Q: The target is a NIPSNAP domain-containing protein from Paenibacillus: MRKIFVEYKIKSDYREPYLKFMSERIAAYNGQGIRIEWLEGADQAQLFVEIWHNTSEDFYLQLKKERTEELAKPTLWEPFHVWIEGGRAKIHVWEFKQVTPSSK

The starting minibinder is: MSVRERFLRKWVRLYRRWWFHANPGAEPSEFDEEEAAEYLKYLYMSLKYASPGEREELIRHLHRRYGMERRDVLEFIKDAKLAYD

Computed backbone of the complex, before any changes:
């Protein structure tokens, strides 16, 4: 079981367009069978976490590039980069796998 | 044809030209008009909500990446305001 975590802070002036954009992205990916949990820091406003489910390693590698790099082919994430406090360098993307302790 | 439909017809066509100019090896099928329309909507939102300094940085970025001139960006903002505001 693999999950992708994405973490960043949104500049407060861009909260409104960010929330609209992200809602649309979540709905679009849900239509493709990819579920995204969307969280904001309980004690840290504008700090967001996304948890992506039903993904693959290839999907992770592409998502990481799109979210953190300026690609030769522009993507929908380019306007998103403008909204990030500290810019693209402050978008953190990790892949985690479920820890399965040895069964007896 | 609605104001938003006229806006998208004009600006998706212009963006397509800039996109292929920036990506000369790309195949025609690599350009997605629906994705372009969404990109343009959120490009407007970025320009709309930007501080003056952030707006200048974004204009410079658009020039570097796509060759868009300042007057093109200003016309885009004016047209997009009519379509989305």
């Amino acid at each position: 079981m693999r999950k992708i975590f994405v973490e960043y802070k949104i500049k407060s002036d861009y909260r409104e367009p960010y929330l609209k954009f992200m809602s649309e992205r979540i709905a679009a990916y849900n239509g493709q069978g990819i579920r995204i949990e969307w969280l904001e820091g309980a004690d840290q406003a504008q700090l967001f976490v996304e948890i992506w489910h039903n993904t693959s390693e290839d999907f992770y590698l592409q998502l990481k590039k799109e979210r953190t790099e300026e690609l030769a082919k522009p993507t929908l994430w380019e306007p998103f980069h403008v909204w990030i406090e500290g810019g693209r360098a402050k978008i953190h993307v990790w892949e985690f796998k479920q820890v399965t302790p040895s069964s007896k | 044809m609605s104001v938003r439909e006229r806006f998208l017809r004009k600006w998706v066509r212009l963006y397509r030209r800039w996109w292929f100019h920036a990506n000369p090896g790309a195949e025609p099928s690599e350009f997605d008009e629906e994705e372009a329309a969404e990109y343009l909507k959120y490009l407007y939102m970025s320009l709309k909500y930007a501080s003056p300094g952030e707006r200048e940085e974004l204009i410079r970025h658009l020039h570097r990446r796509y060759g868009m001139e300042r007057r093109d960006v200003l016309e885009f903002i004016k047209d997009a305001k009519l379509a989305y505001d």

A: All structures and effects on binding here are computational predictions, plausible guesses that are not measured.

Q: The first round is E30->Y + S46->V. The binder's loop residue E30 grazes target K73, and S46, in helix 2, hydrogen-bonds to target W83. What happens?

A: This is expected to hurt badly, and no reliable placement emerges. Valine cannot make serine's hydrogen bond, which may matter, but either change could be responsible.

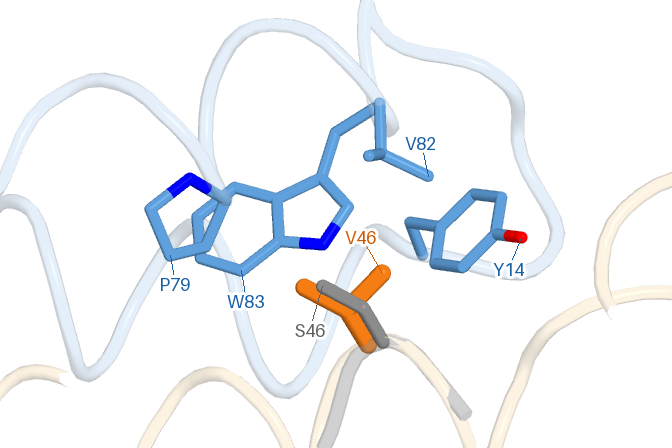
S46->V, laid onto the earlier pose, near target P79, V82 and W83, with old side chain gray, new orange and target residues blue. Dashes in these pictures mark polar contacts in a single prediction; the discussion ignores those that don't recur across predictions.

Q: What about L58->I + R65->N in helix 3? L58 brushes target V82, while R65 forms salt bridges with target E70 and E78 and hydrogen-bonds to L71's backbone.

A: Expect it to hurt greatly. I58 rests against V82, but N65 only skims E70. Short, neutral asparagine probably cannot replace arginine between two acids.

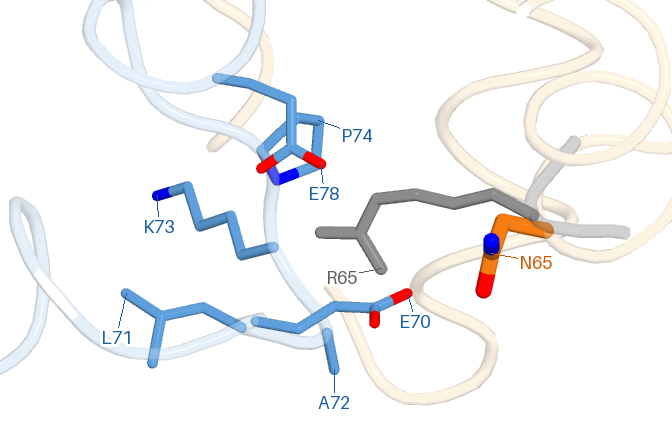
R65->N beside target E70, L71 and E78.

Q: And Y15->F + Y42->F? Y15, in helix 1, grazes target P74. Y42, in helix 2, lies against target K20, F21, E24, P79 and W83, hydrogen-bonding to E24 and F21's backbone.

A: The pair is expected to hurt. F15 makes no lasting contact, and F42 keeps only F21 and P79, suggesting that Y42's hydroxyl helps seat its ring.

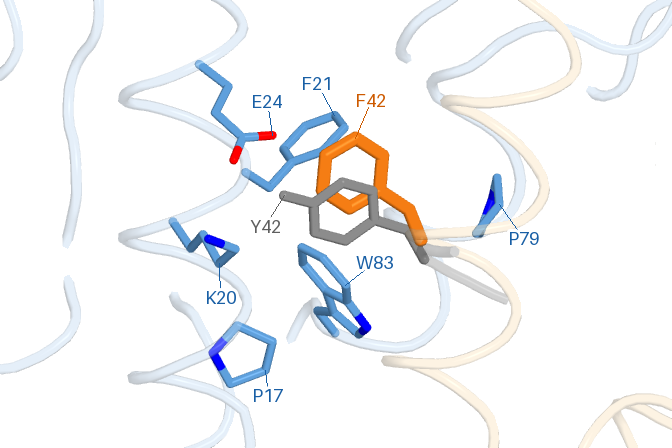
Y42->F among target F21, E24, P79 and W83.

Q: Next is E38->K + Y49->Q in helix 2. E38 pairs with target R25 but sits near acidic E24. Y49 covers target Y14, E16 and P17, hydrogen-bonding to E16.

A: It is expected to hurt severely, leaving the binding position uncertain. Lysine may repel R25, and glutamine offers no ring to Y14 and P17.

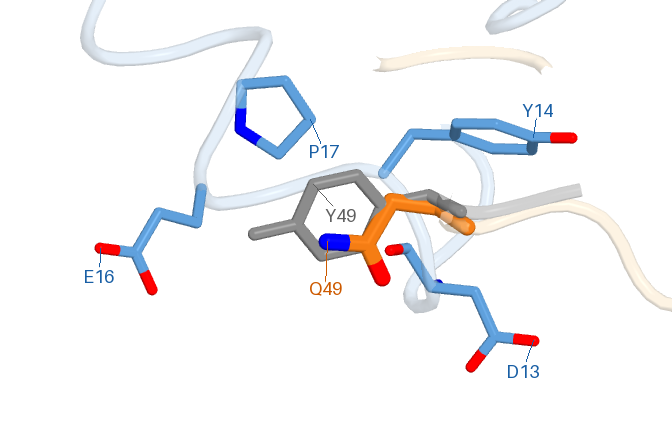
Y49->Q near target Y14, E16 and P17.

Q: How about K41->Y + E54->D? K41, in helix 2, pairs with target E24 but lies near positive K20. E54, in helix 3, forms a salt bridge with target K11 and hydrogen-bonds to Y14.

A: These are expected to help, and both enter the baseline. Y41 leans on K20, perhaps replacing repulsion with useful contact, while the shorter D54 keeps both polar links.

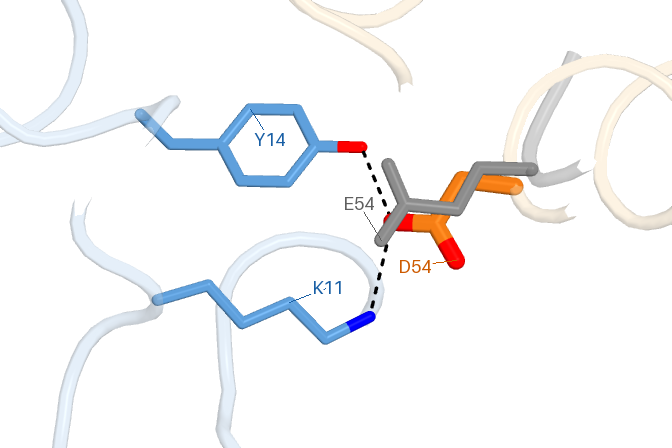
E54->D beside target K11 and Y14.

Q: Then A50->I + R65->S? A50, in the loop after helix 2, brushes target Y14, and R65 bridges target E70 and E78.

A: That is expected to hurt. I50 reaches V82 and its backbone hydrogen-bonds to Y14, but S65 merely touches target A72. The lost salt bridges may outweigh those gains.

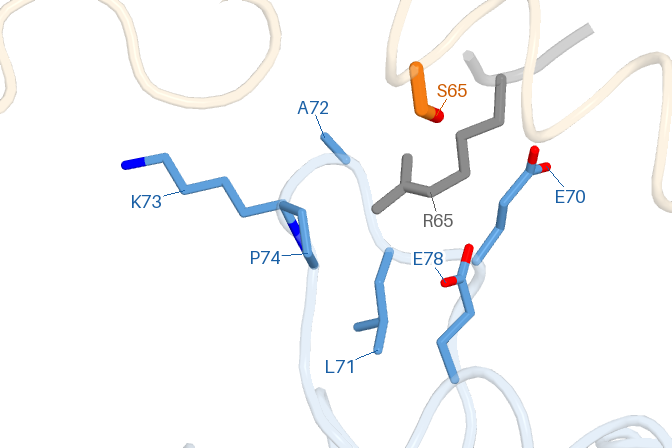
R65->S near target E70, A72 and E78.

Q: What of Y39->L + Y49->H in helix 2? Y39 rests on target P79. Y49 touches target Y14 and P17 and hydrogen-bonds to E16.

A: Both join the baseline, as together they are expected to help. L39 lightly touches target P74 through L76, E78 and P79, and H49 lies against Y14, E16 and P17. A smaller ring apparently suffices, though the contacts don't explain the gain.

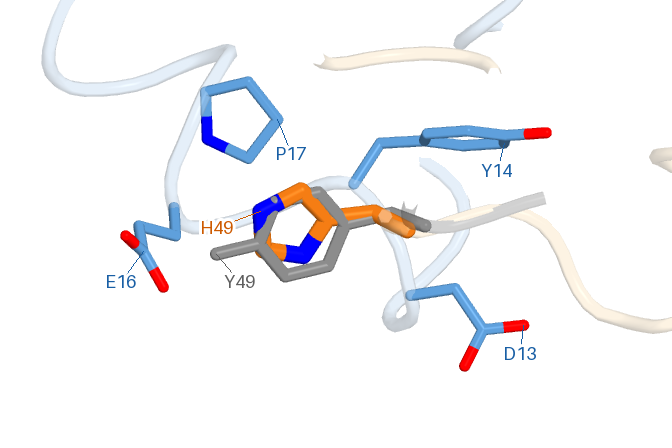
Y49->H beside target Y14, E16 and P17.

Q: Now N23->R + A50->E, both in loops. N23 contacts target K73, and A50 contacts target Y14.

A: They are expected to hurt considerably. R23 adds a hydrogen bond to target P74's backbone, but E50 leaves Y14 and binder W19 loses K73. Charge may suit position 50 poorly, and arginine beside lysine risks repulsion.

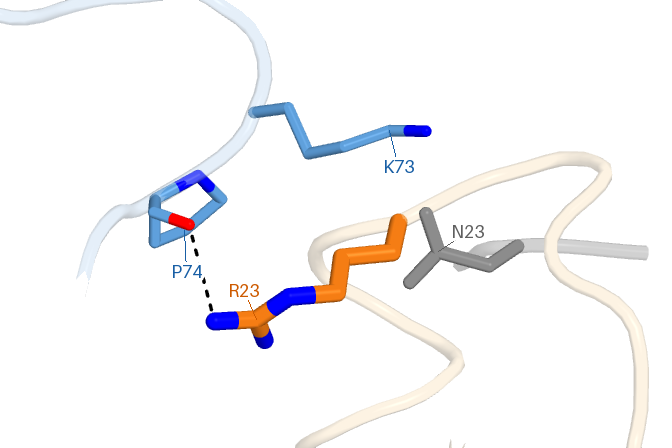
N23->R near target K73 and P74, with the old binder laid onto the new pose.

Q: Suppose S46->V + R65->S are combined? S46 hydrogen-bonds to target W83, and R65 engages target E70, L71 and E78.

A: The combination is expected to hurt heavily, and the model finds no convincing arrangement. Removing two polar anchors is a plausible cause.

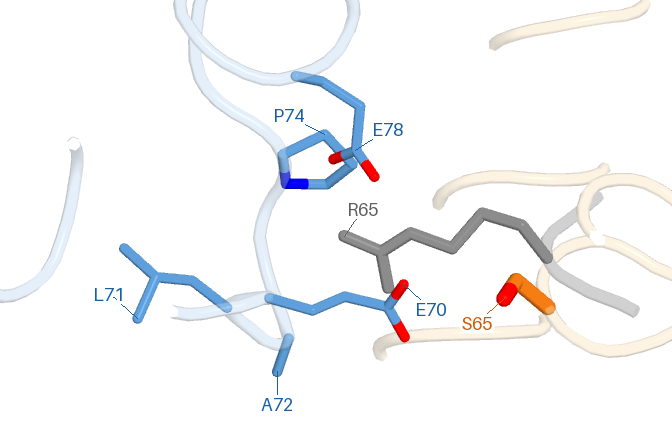
R65->S, laid onto the earlier pose, near target E70, L71 and E78.

Q: And L39->A + A50->S? L39 skims the target from P74 to P79, and A50 sits against target Y14.

A: This one is expected to hurt. S50 still touches Y14, but A39 falls out of contact and binder E38 loses target L76. Alanine is probably too short at 39.

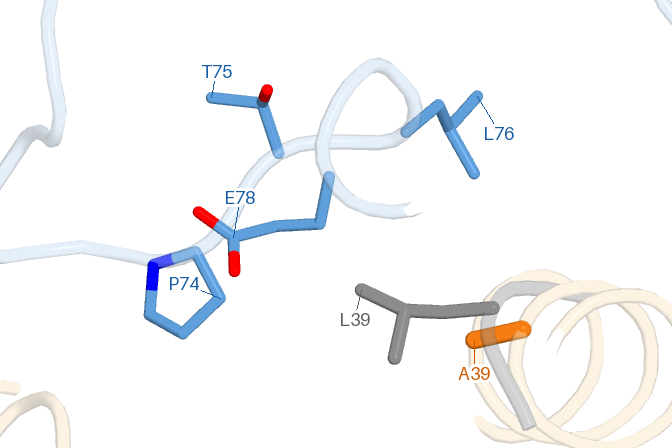
L39->A near target P74, T75, L76 and E78.

Q: What about S46->R + A50->Q, replacing the partners of target W83 and Y14, respectively?

A: It is expected to hurt a great deal, with no dependable complex predicted. Both side chains grow substantially, so crowding seems likely.

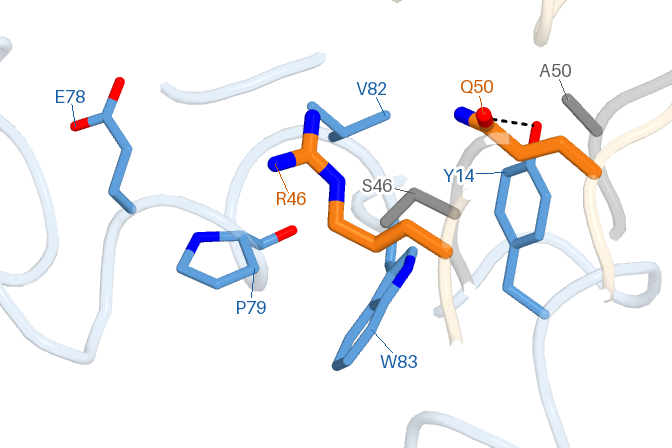
S46->R + A50->Q near target Y14, V82 and W83.

Q: How do K78->E + A80->G fare? Both binder residues are in helix 4, without consistent target contact.

A: They are expected to help and are kept in the baseline. Neither gains a contact, and binder M45 loses target P17, so the interface offers no explanation.

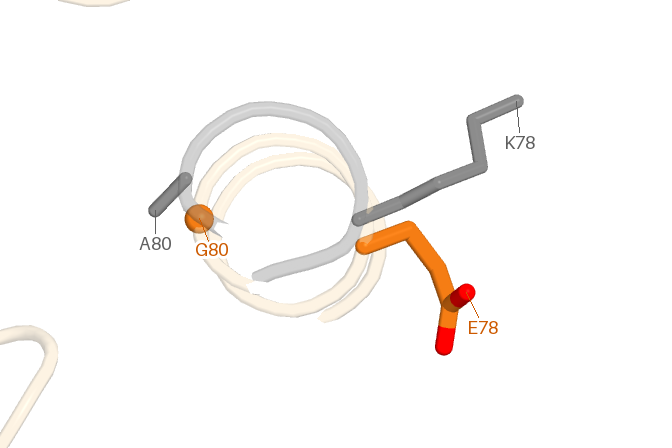
K78->E + A80->G, with no target residue close enough to draw.

Q: Next, Y42->I + L43->I in helix 2? Y42 touches target P17, F21, P79 and W83 and hydrogen-bonds to F21 and E24. L43 touches target P79.

A: Expect this to hurt sharply. I43 keeps P79, and I42 meets F21, L76, P79 and W83, but both hydrogen bonds vanish. Nonpolar contact alone seems insufficient at 42.

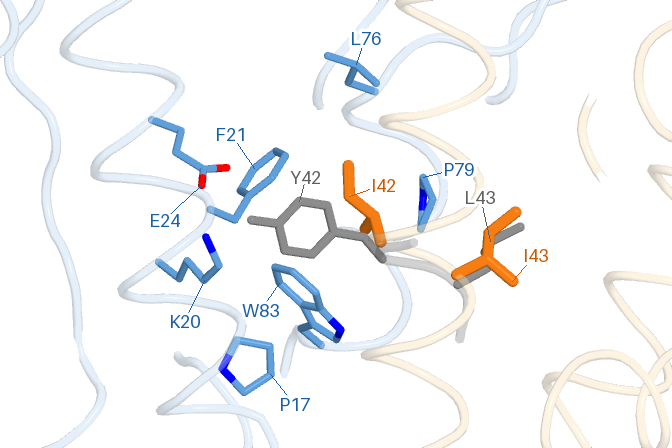
Y42->I + L43->I among target F21, E24, P79 and W83.

Q: And E35->V + S46->I in helix 2? E35 lies against target L76, and S46 hydrogen-bonds to target W83.

A: These are expected to hurt markedly. V35 keeps L76, while I46 trades the hydrogen bond for contact with target Y14, P79, V82 and W83. Its bulk may nudge the helix, since binder L39 and Y42 each lose a contact.

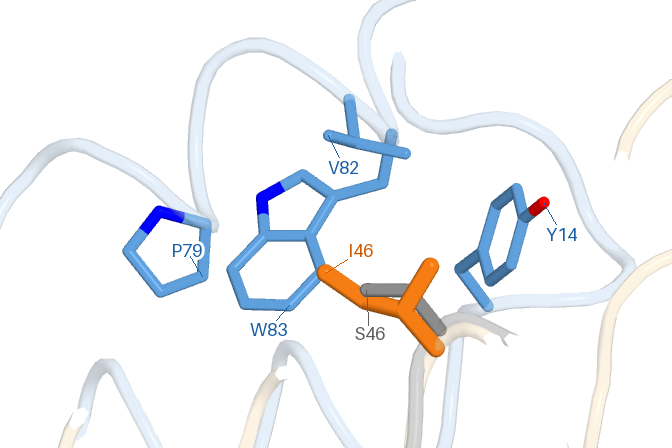
S46->I among target Y14, P79, V82 and W83.

Q: What follows from L39->A + Y42->L? L39 now rests on target E78 and P79, and Y42 hydrogen-bonds to target F21 and E24.

A: The changes are expected to hurt substantially. A39 only grazes target L76. L42 touches F21, P79 and W83 without hydrogen bonds, and binder L43 loses P79. Shrinking both probably loosens the interface's center.

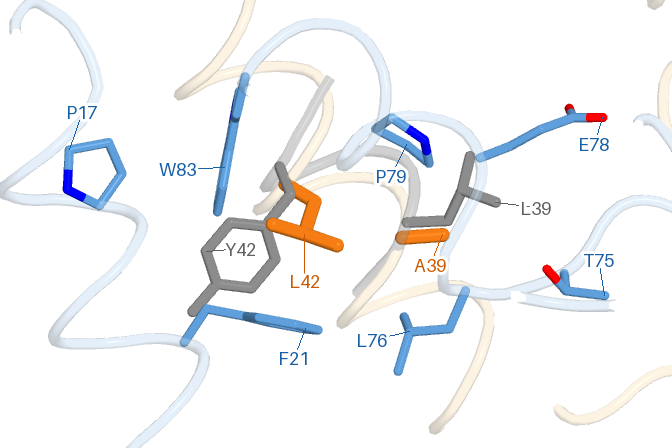
L39->A + Y42->L near target F21, L76, P79 and W83.

Q: And E35->D + L39->K? E35 contacts target L76, and L39 contacts target E78 and P79.

A: This is expected to hurt a lot. D35 scarcely reaches L76, and K39 hydrogen-bonds to target T75's backbone without pairing with E78. Losing nonpolar contact around L76 and P79 may be the cost.

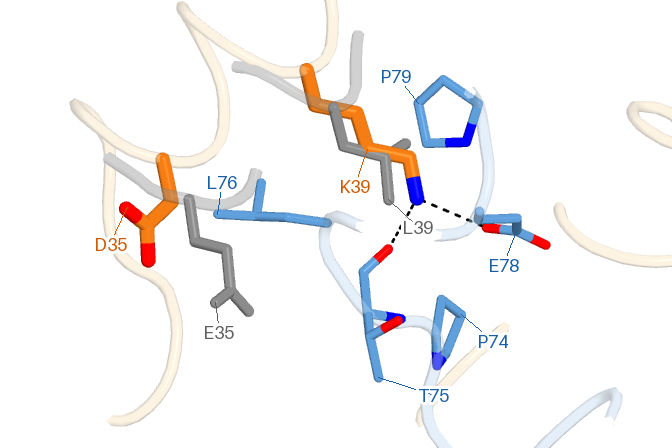
E35->D + L39->K near target T75, L76, E78 and P79.

Q: Which design comes out best?

A: The baseline carrying Y39->L + K41->Y + Y49->H + E54->D + K78->E + A80->G. It is predicted to bind far better than the start, with a confidently modelled interface: MSVRERFLRKWVRLYRRWWFHANPGAEPSEFDEEEAAELLYYLYMSLKHASPGDREELIRHLHRRYGMERRDVLEFIEDGKLAYD

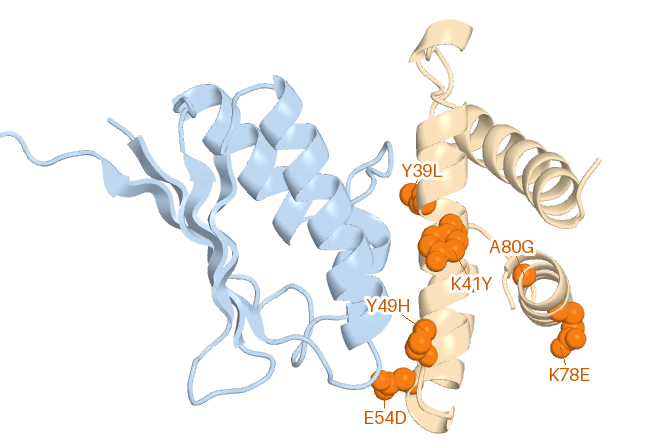
The final complex, target pale blue and binder pale orange, with side chains that differ from the start as orange spheres.

Q: What does this target want from a binder?

A: Changes always come in pairs here, so individual preferences are inferences. The predictions favor three binder anchors: tyrosine at 42, lying against target F21, P79 and W83 while hydrogen-bonding to F21 and E24; small, polar serine at 46 for target W83; and arginine at 65 between target E70 and E78.

Around these, they favor leucine at 39 on target P79, tyrosine at 41 against K20, histidine at 49 over Y14 and P17, alanine at 50 beside Y14, and acids at 38 and 54 facing R25 and K11.

They disfavor removing the hydroxyl at 42, branched or bulky residues at 46, short neutral ones at 65, alanine or lysine at 39, and enlarging 50. Extra nonpolar contact does not appear to repay a lost polar anchor.